# Reading a Nanobody Interface, Mutation by Mutation

The target is a DNA-binding protein, or possibly one domain of it. Its binding site spans several helices and the adjoining loops, mixing aromatic side chains with charged and small polar ones.

Target sequence: MVKDNETVIQEFNELVNMSASELEQWLKSEDSTSSGWSKDDGSGETVGHDSGRKIIEILKKNPKKDPEGYEQDDIDHMRKVVAYCKRHLAQEEKAKKDTDSKSYKSLKNWGHDALKA

The binder is a 118-residue nanobody that starts as: QVQLVESGGGLVQPGGSLRLSCAASGFTLDDYFMTWVRQAPGKGPEWIAWIFAEWTFPRTDSTKGRFTISRDNAKNTLYLQMTSLKPEDTALYYCAKADRSGDEIEYRGPGTQVTVSS

This is the structural model for those sequences.
């Protein structure tokens, strides 16, 4: 079932608990880089890094989080972020709070710091 | 246990179409990032597209617009619809399941060969 835009925006702002600055610093770190898949043709960017960069843009475009201040393309990405975080967090894994775990690092690429939750 | 079984490959003429299927068992497709990958002789793997829940993420420019990744949750089956096939599309095509985080391939199928030739 597709959630309405208002619910997506609310859930995005609850789940993404990192600031644009915090997320930007995280994405520059080696720990944010995955050994998983990347785009072909040498781009090298992971799905998580691509998502994190889009989240930074969304946060910078609407720093006051005005519900009327989001573009539809940005809301479309916010839906993906909410879906990812909810599916990832629904799992009963202590590794989510282990800062060395893949689970913890992956969530931060999507704007969620499990230690701040 | 997790299984991925591809089908639908074969010999096809340039300009033709094929629909590849990937029957999955042992897990629910909707919960994971899934992908189609192709590997031609002498080349590295090419990630065609990802699918997660209701969203798709094209990754290879040369197949964008010609190849469409999709899923049928009721059949727990992943598809790759291929159109306007070219000889350079000749490769082994396989589906793959990412781990829960989406960062690494956890399982892959044996693949199905697609050969595009006159």

Residues are numbered sequentially along each chain, without an antibody numbering scheme. All structures and binding outcomes here are computed estimates, and none has been measured.

At the start, the binder's CDR1 loop sets F33 against target W37, V47, Y84 and W110. CDR2 lays aromatic rings along the target helix running through R79 and R87, while CDR3 reaches the target's S34 to W37 stretch and K102. Each step mutates the best design so far and is compared with it.

## 1. D103E

Would D103E likely compromise the binder's hold on the target? Unlikely; the predicted hold stays about the same, and the starting design stays in place. In CDR3, D103 makes backbone hydrogen bonds with target S34, G36 and W37 and also bonds to S106. Glutamate keeps the charge and the links to S34 and W37, which may be enough.

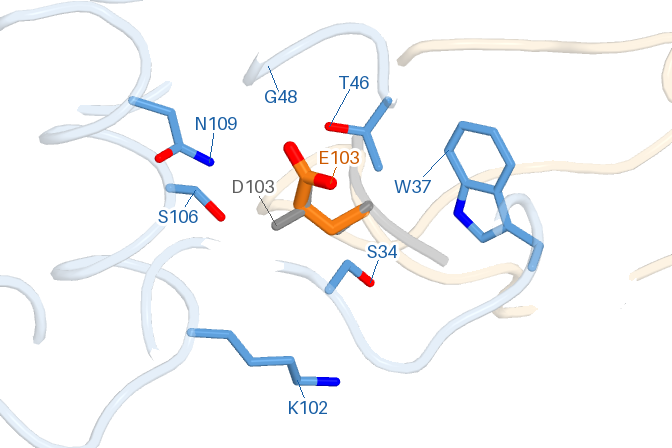
D103E near target S34, W37 and S106, with the old side chain gray, the new one orange and target residues blue. Only one of the repeated predictions is pictured each time, with dashes for its possible hydrogen bonds; only those that persist from model to model count as bonds in the text.

## 2. F57W

Gain, loss or no change from F57W? A predicted gain, and the mutation is carried forward. Either ring at this CDR2 position rests on target K80, but tryptophan may cover more of the lysine's long side chain. Elsewhere, binder D30, R59 and R100 gain contacts with target R87, D40 and E92, respectively.

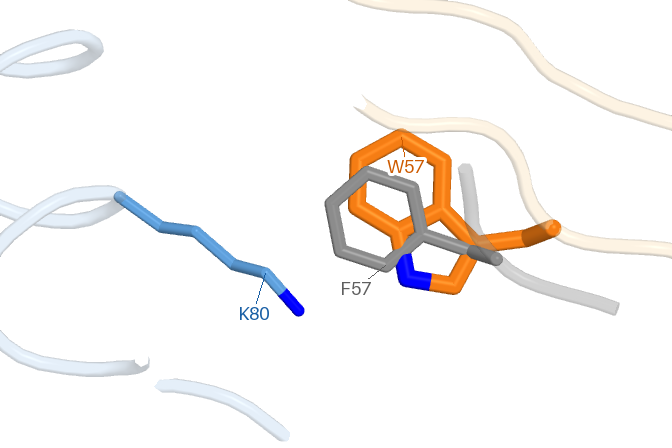
F57W beside target K80.

## 3. F33L+E54Y

Is F33L+E54Y expected to increase affinity? No; a large decrease is expected. Binder F33 lies against target W37, V47, Y84 and W110, whereas E54 in CDR2 only grazes target V2 and R79. The variant cannot be placed reliably on the target. Losing a ring from an aromatic cluster is a plausible cause, though the two mutations are not separated.

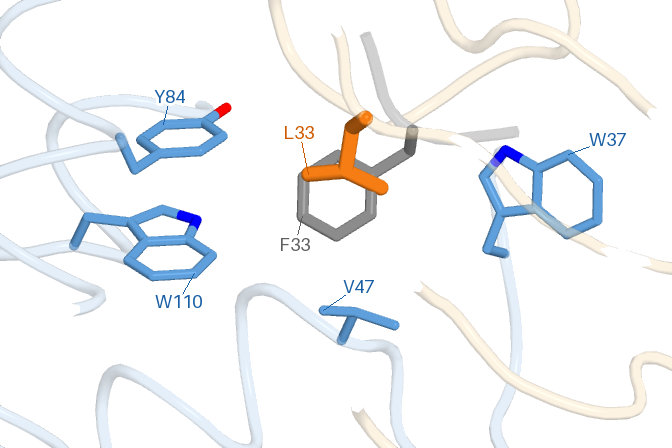
F33L among target W37, V47, Y84 and W110.

## 4. D103I

Does D103I sacrifice binding strength? Yes, predicted strength falls. In the best design so far, D103 touches target S34 and pairs backbone to backbone with G36. The variant gives no trustworthy structure, but a branched, nonpolar side chain may be ill suited to this polar stretch.

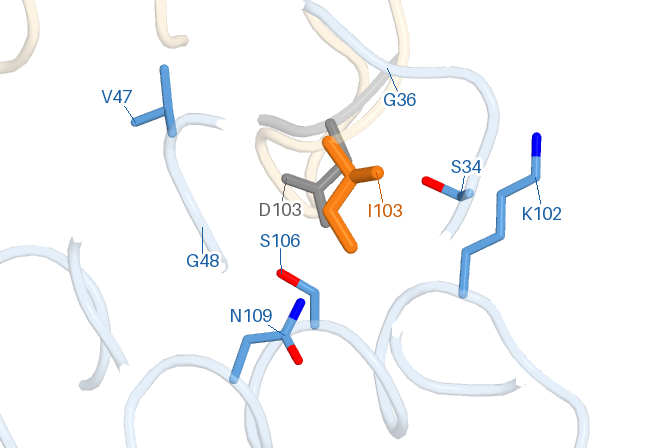
D103I near target S34, G36 and S106.

## 5. F33L+F52Y

How does binding shift, if at all, with F33L+F52Y? The prediction shifts far downward. F52 in CDR2 normally meets target A83, Y84 and R87, sharing Y84 with binder F33, and the variant's placement is too uncertain to show new contacts. Both pairs containing F33L fare badly, which casts suspicion on leucine without clearing the added hydroxyl at 52.

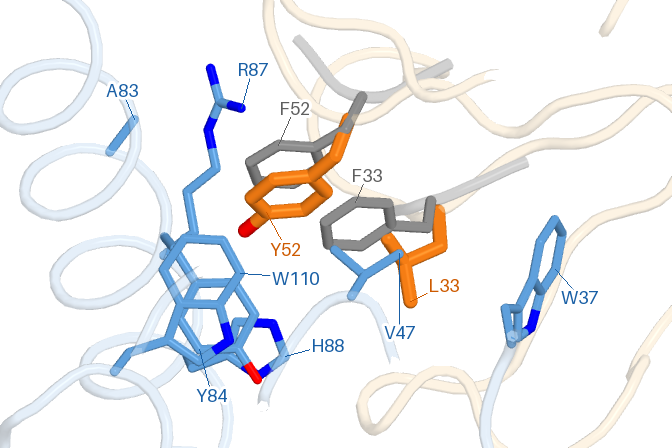
F33L and F52Y with target W37, V47, A83, Y84 and R87.

## 6. W55F

What is the predicted effect of W55F on binding? Positive, so it joins F57W in the best design so far. The smaller CDR2 ring still touches target R79, K80 and A83, but the binder shifts. Its framework W47 gains contact with target W37, while its F52 leaves target A83 and its R59 leaves target S38 and K39. Less bulk may let the whole interface settle more comfortably.

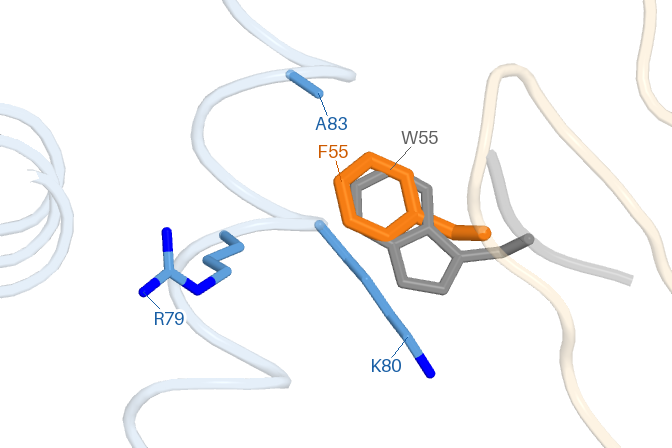
W55F against target R79, K80 and A83.

## 7. S101T+D103V

Would S101T+D103V likely loosen the binder's hold? Yes, a weaker hold is predicted. In CDR3, threonine keeps serine's backbone hydrogen bond to target Y84, adds one to S106 and touches H88 and S103. Valine trades aspartate's bonds with target S34 and G48 for backbone pairing with G36 and W37, and the binder moves. The new contacts may not repay the loss of the acidic group.

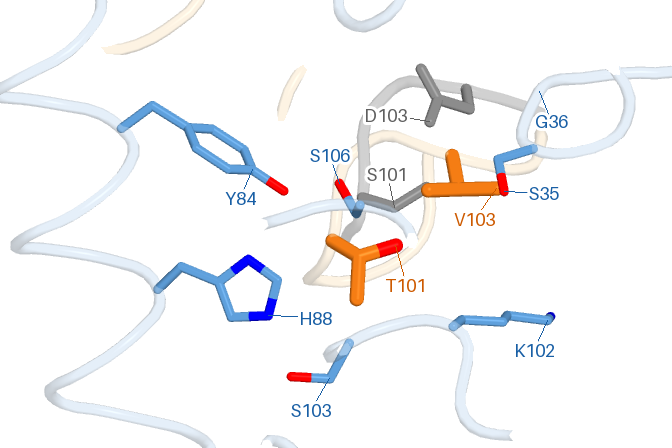
S101T and D103V near target G36, Y84, H88 and S106.

## 8. D31Y

Does D31Y bring a gain, a loss or no change? A computed loss. D31 in CDR1 only brushes target R87, while tyrosine reaches target Q91, and binder W47 adds a hydrogen bond to target D41. These added contacts do not explain the decline.

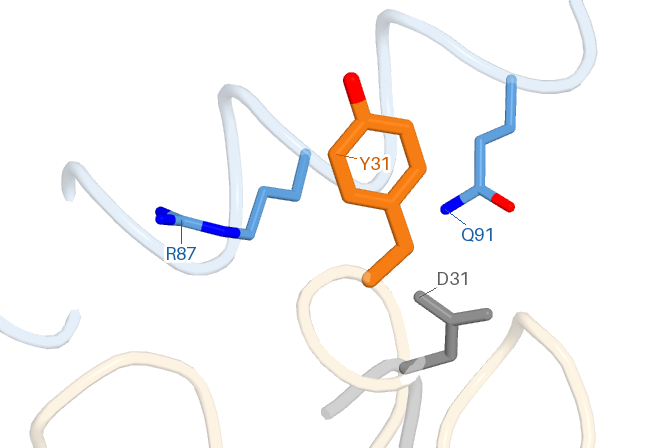
D31Y beside target R87 and Q91.

## 9. G102D+D103A

Should G102D+D103A raise affinity? No; a decrease is expected. Binder G102 in CDR3 hardly meets target V47, whereas aspartate presses on it and bonds with W37 and G48. Alanine at 103 gives up bonds to target S34 and G48 for contact with S35, and binder S101 loses its bond to target Y84. Moving the acid one place along seems to disturb the loop.

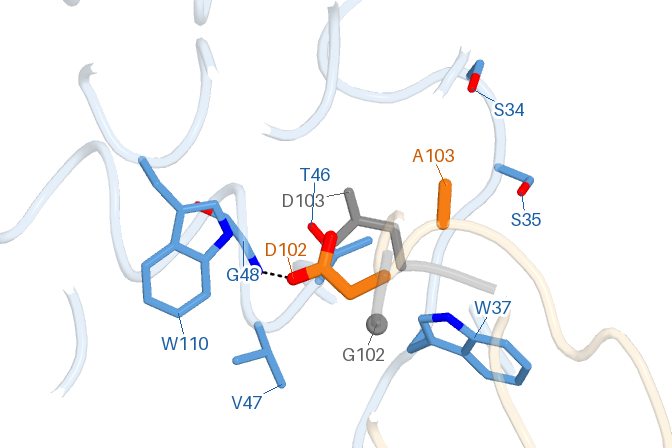
G102D and D103A near target S35, W37, V47 and G48.

## 10. G102K

Does G102K cost binding strength? Yes, the modelled cost is large. The binder's new lysine lies against the target's own K102, bringing like charges together. Binder D99 loses its salt bridge to that target lysine, and binder D103 loses its bond to target G48. Both repulsion and bulk in place of a flexible glycine could contribute.

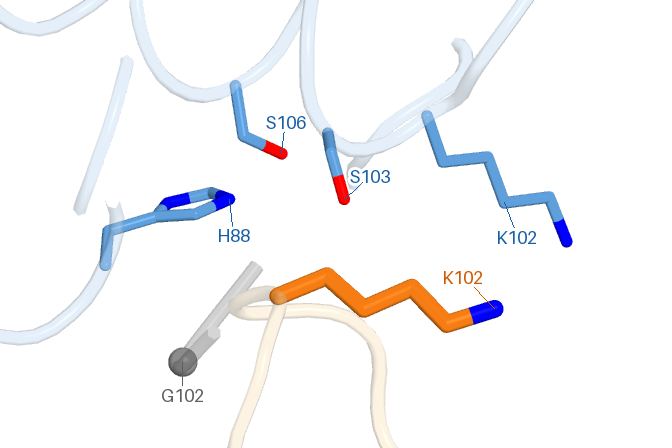
G102K near target H88, K102 and S106, with the old binder laid onto the new pose.

## 11. R100N+E104W

Which way, if any, does binding move with R100N+E104W? Sharply downward, by prediction. In CDR3, asparagine keeps arginine's backbone hydrogen bond to target H88 and adds a bond to E92. Tryptophan lies on target S34, S35 and K102, replacing glutamate's hydrogen bond to S34 and salt bridge to K102. A large ring may fit poorly here, but either mutation could be responsible.

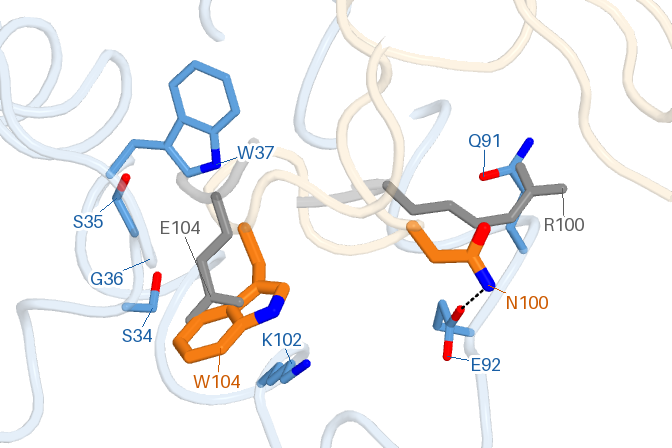
R100N and E104W with target S34, S35, E92 and K102.

## 12. D31W+E104H

What is the effect of D31W+E104H on predicted binding? Strongly negative. Tryptophan at 31 exchanges a faint contact with target R87 for one with Q91, as tyrosine does in step 8. Histidine at 104 loses the salt bridge to target K102 but hydrogen bonds with S34, S35 and G36. The parallel with D31Y suggests that a ring at 31 bears part of the cost.

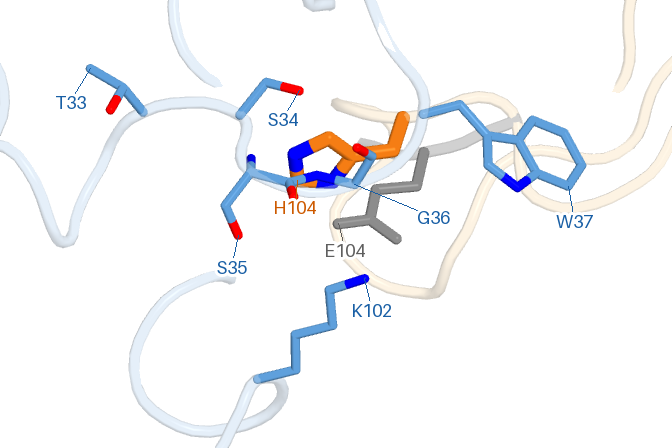
E104H beside target S34, S35, G36 and K102.

## 13. F52W+S101Y

Is F52W+S101Y likely to compromise the hold? Unlikely; it is predicted to tighten greatly, and both mutations are carried forward. Tryptophan at 52 keeps target Y84 and R87 and exchanges H88 for A83. Where serine at 101 offers a backbone bond to target Y84, tyrosine spreads across H88, K102, S103 and S106 and hydrogen bonds to E92. Its ring appears to fill space while its hydroxyl finds a polar partner, although the gain belongs to the pair.

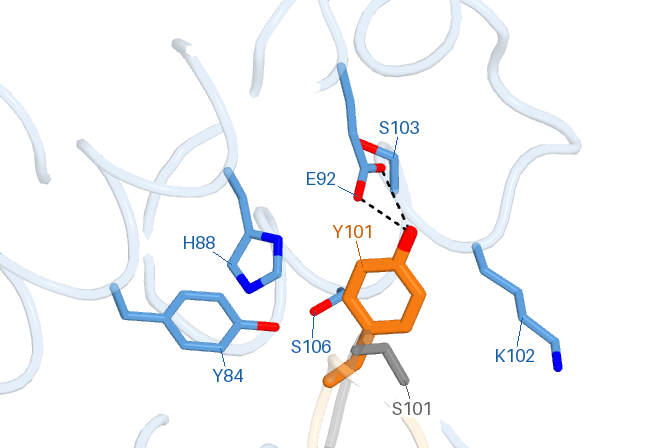
S101Y among target H88, E92, K102, S103 and S106.

## 14. D31G

Gain, loss or no change from D31G? Essentially no predicted change, so D31 stays. Aspartate and glycine both merely skim target R87. This side chain seems to contribute little, and removing it is tolerated better than replacing it with a ring.

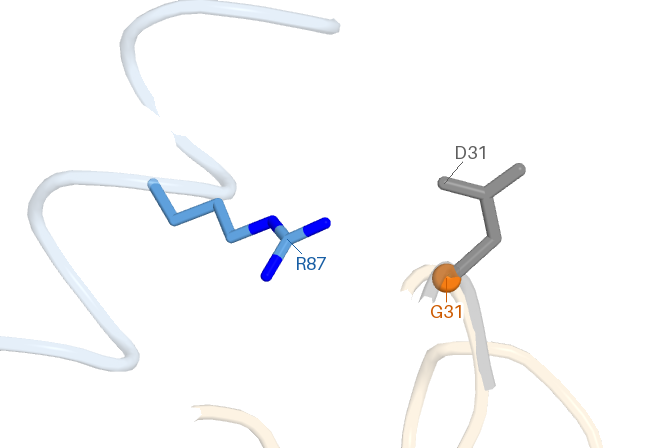
D31G beside target R87.

## 15. D103L+I105A

Is higher affinity expected from D103L+I105A? No; a steep drop is expected. Leucine replaces aspartate's backbone bond to target S34 with one to W37 and leans on K102. Alanine at 105, also in CDR3, still touches target W37 but offers less surface than isoleucine. The result fits the other nonpolar substitutions at 103, though the trimmed side chain at 105 may matter too.

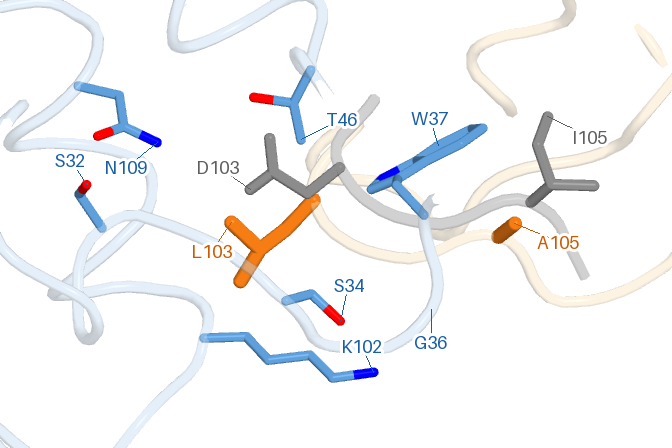
D103L and I105A near target S34, W37 and K102.

## 16. F33Y

Does F33Y sacrifice binding strength? Yes, a great deal in the prediction. Both rings contact target V47 and Y84, while binder R100 loses its backbone bond to target H88 and binder R59 gains contact with target D50. The added hydroxyl may be hard to accommodate in this largely nonpolar spot, where it shows no hydrogen bond.

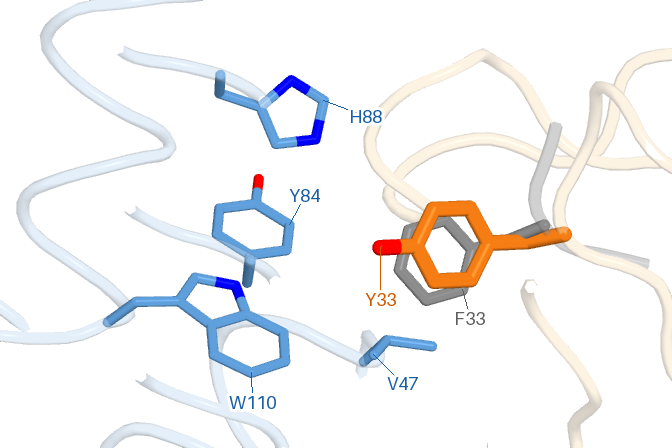
F33Y with target V47, Y84, H88 and W110.

## 17. E104L

How does binding shift, if at all, with E104L? The prediction hardly shifts, and E104 is retained. Leucine gives up the salt bridge to target K102 and only grazes S35, G36 and W37. That bridge therefore looks dispensable here, so its loss alone is a doubtful explanation for steps 11 and 12.

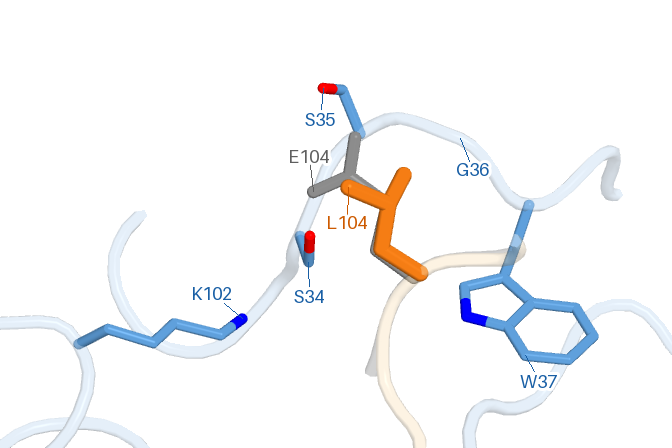
E104L near target S35, G36, W37 and K102.

## 18. A98I+D103E

How does A98I+D103E affect predicted binding? Positively, and both mutations are kept. A98 in CDR3 has no consistent target contact, whereas isoleucine reaches the ring of target W37. Glutamate at 103 swaps the backbone bond to target S34 for one to W37 and extends to hydrogen bond with T46 and N109. Binder W50 also gains contact with target T46 and D50. D103E alone is neutral in step 1, but its surroundings now differ, so neither mutation can take sole credit.

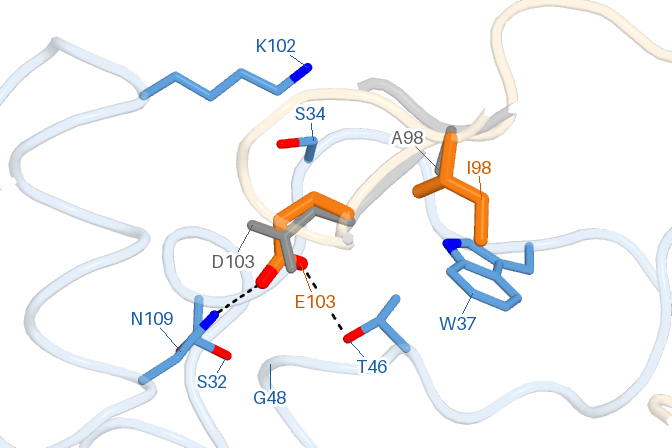
A98I and D103E with target W37, T46 and N109.

## The resulting design

The best design overall carries F52W+W55F+F57W+A98I+S101Y+D103E. It is predicted to bind far better than the start, with a confidently modelled interface.

Final sequence: QVQLVESGGGLVQPGGSLRLSCAASGFTLDDYFMTWVRQAPGKGPEWIAWIWAEFTWPRTDSTKGRFTISRDNAKNTLYLQMTSLKPEDTALYYCAKIDRYGEEIEYRGPGTQVTVSS

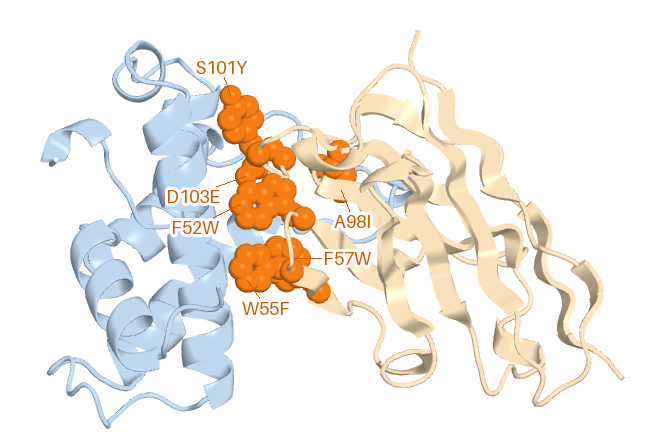
The whole final complex, with the target pale blue, the binder pale orange and side chains that differ from the start as orange spheres.

## What this target wants from a binder

The predictions favor an aromatic core. Phenylalanine at binder position 33 covers target V47 and Y84, while binder W52, F55 and W57 line the helix bearing target K80, A83 and R87. Ring size depends on position, with the smaller ring preferred at 55 and the larger at 57. Binder W47, W50 and I98 supply nonpolar surface for target W37.

In CDR3, the favored combination is tyrosine at 101 to reach target H88 and E92, glycine at 102, and an acidic side chain at 103 that can hydrogen bond. Binder D99 and E104 pair with target K102, although position 104 also tolerates leucine.

The predictions argue against replacing binder F33, placing a large ring at 31, putting lysine at 102 beside the target's lysine, or making 103 nonpolar. Rings at 104 and alanine at 105 are also suspect, though they appear only alongside other mutations. Added contacts alone are a poor guide, since several variants gain them and still lose predicted affinity.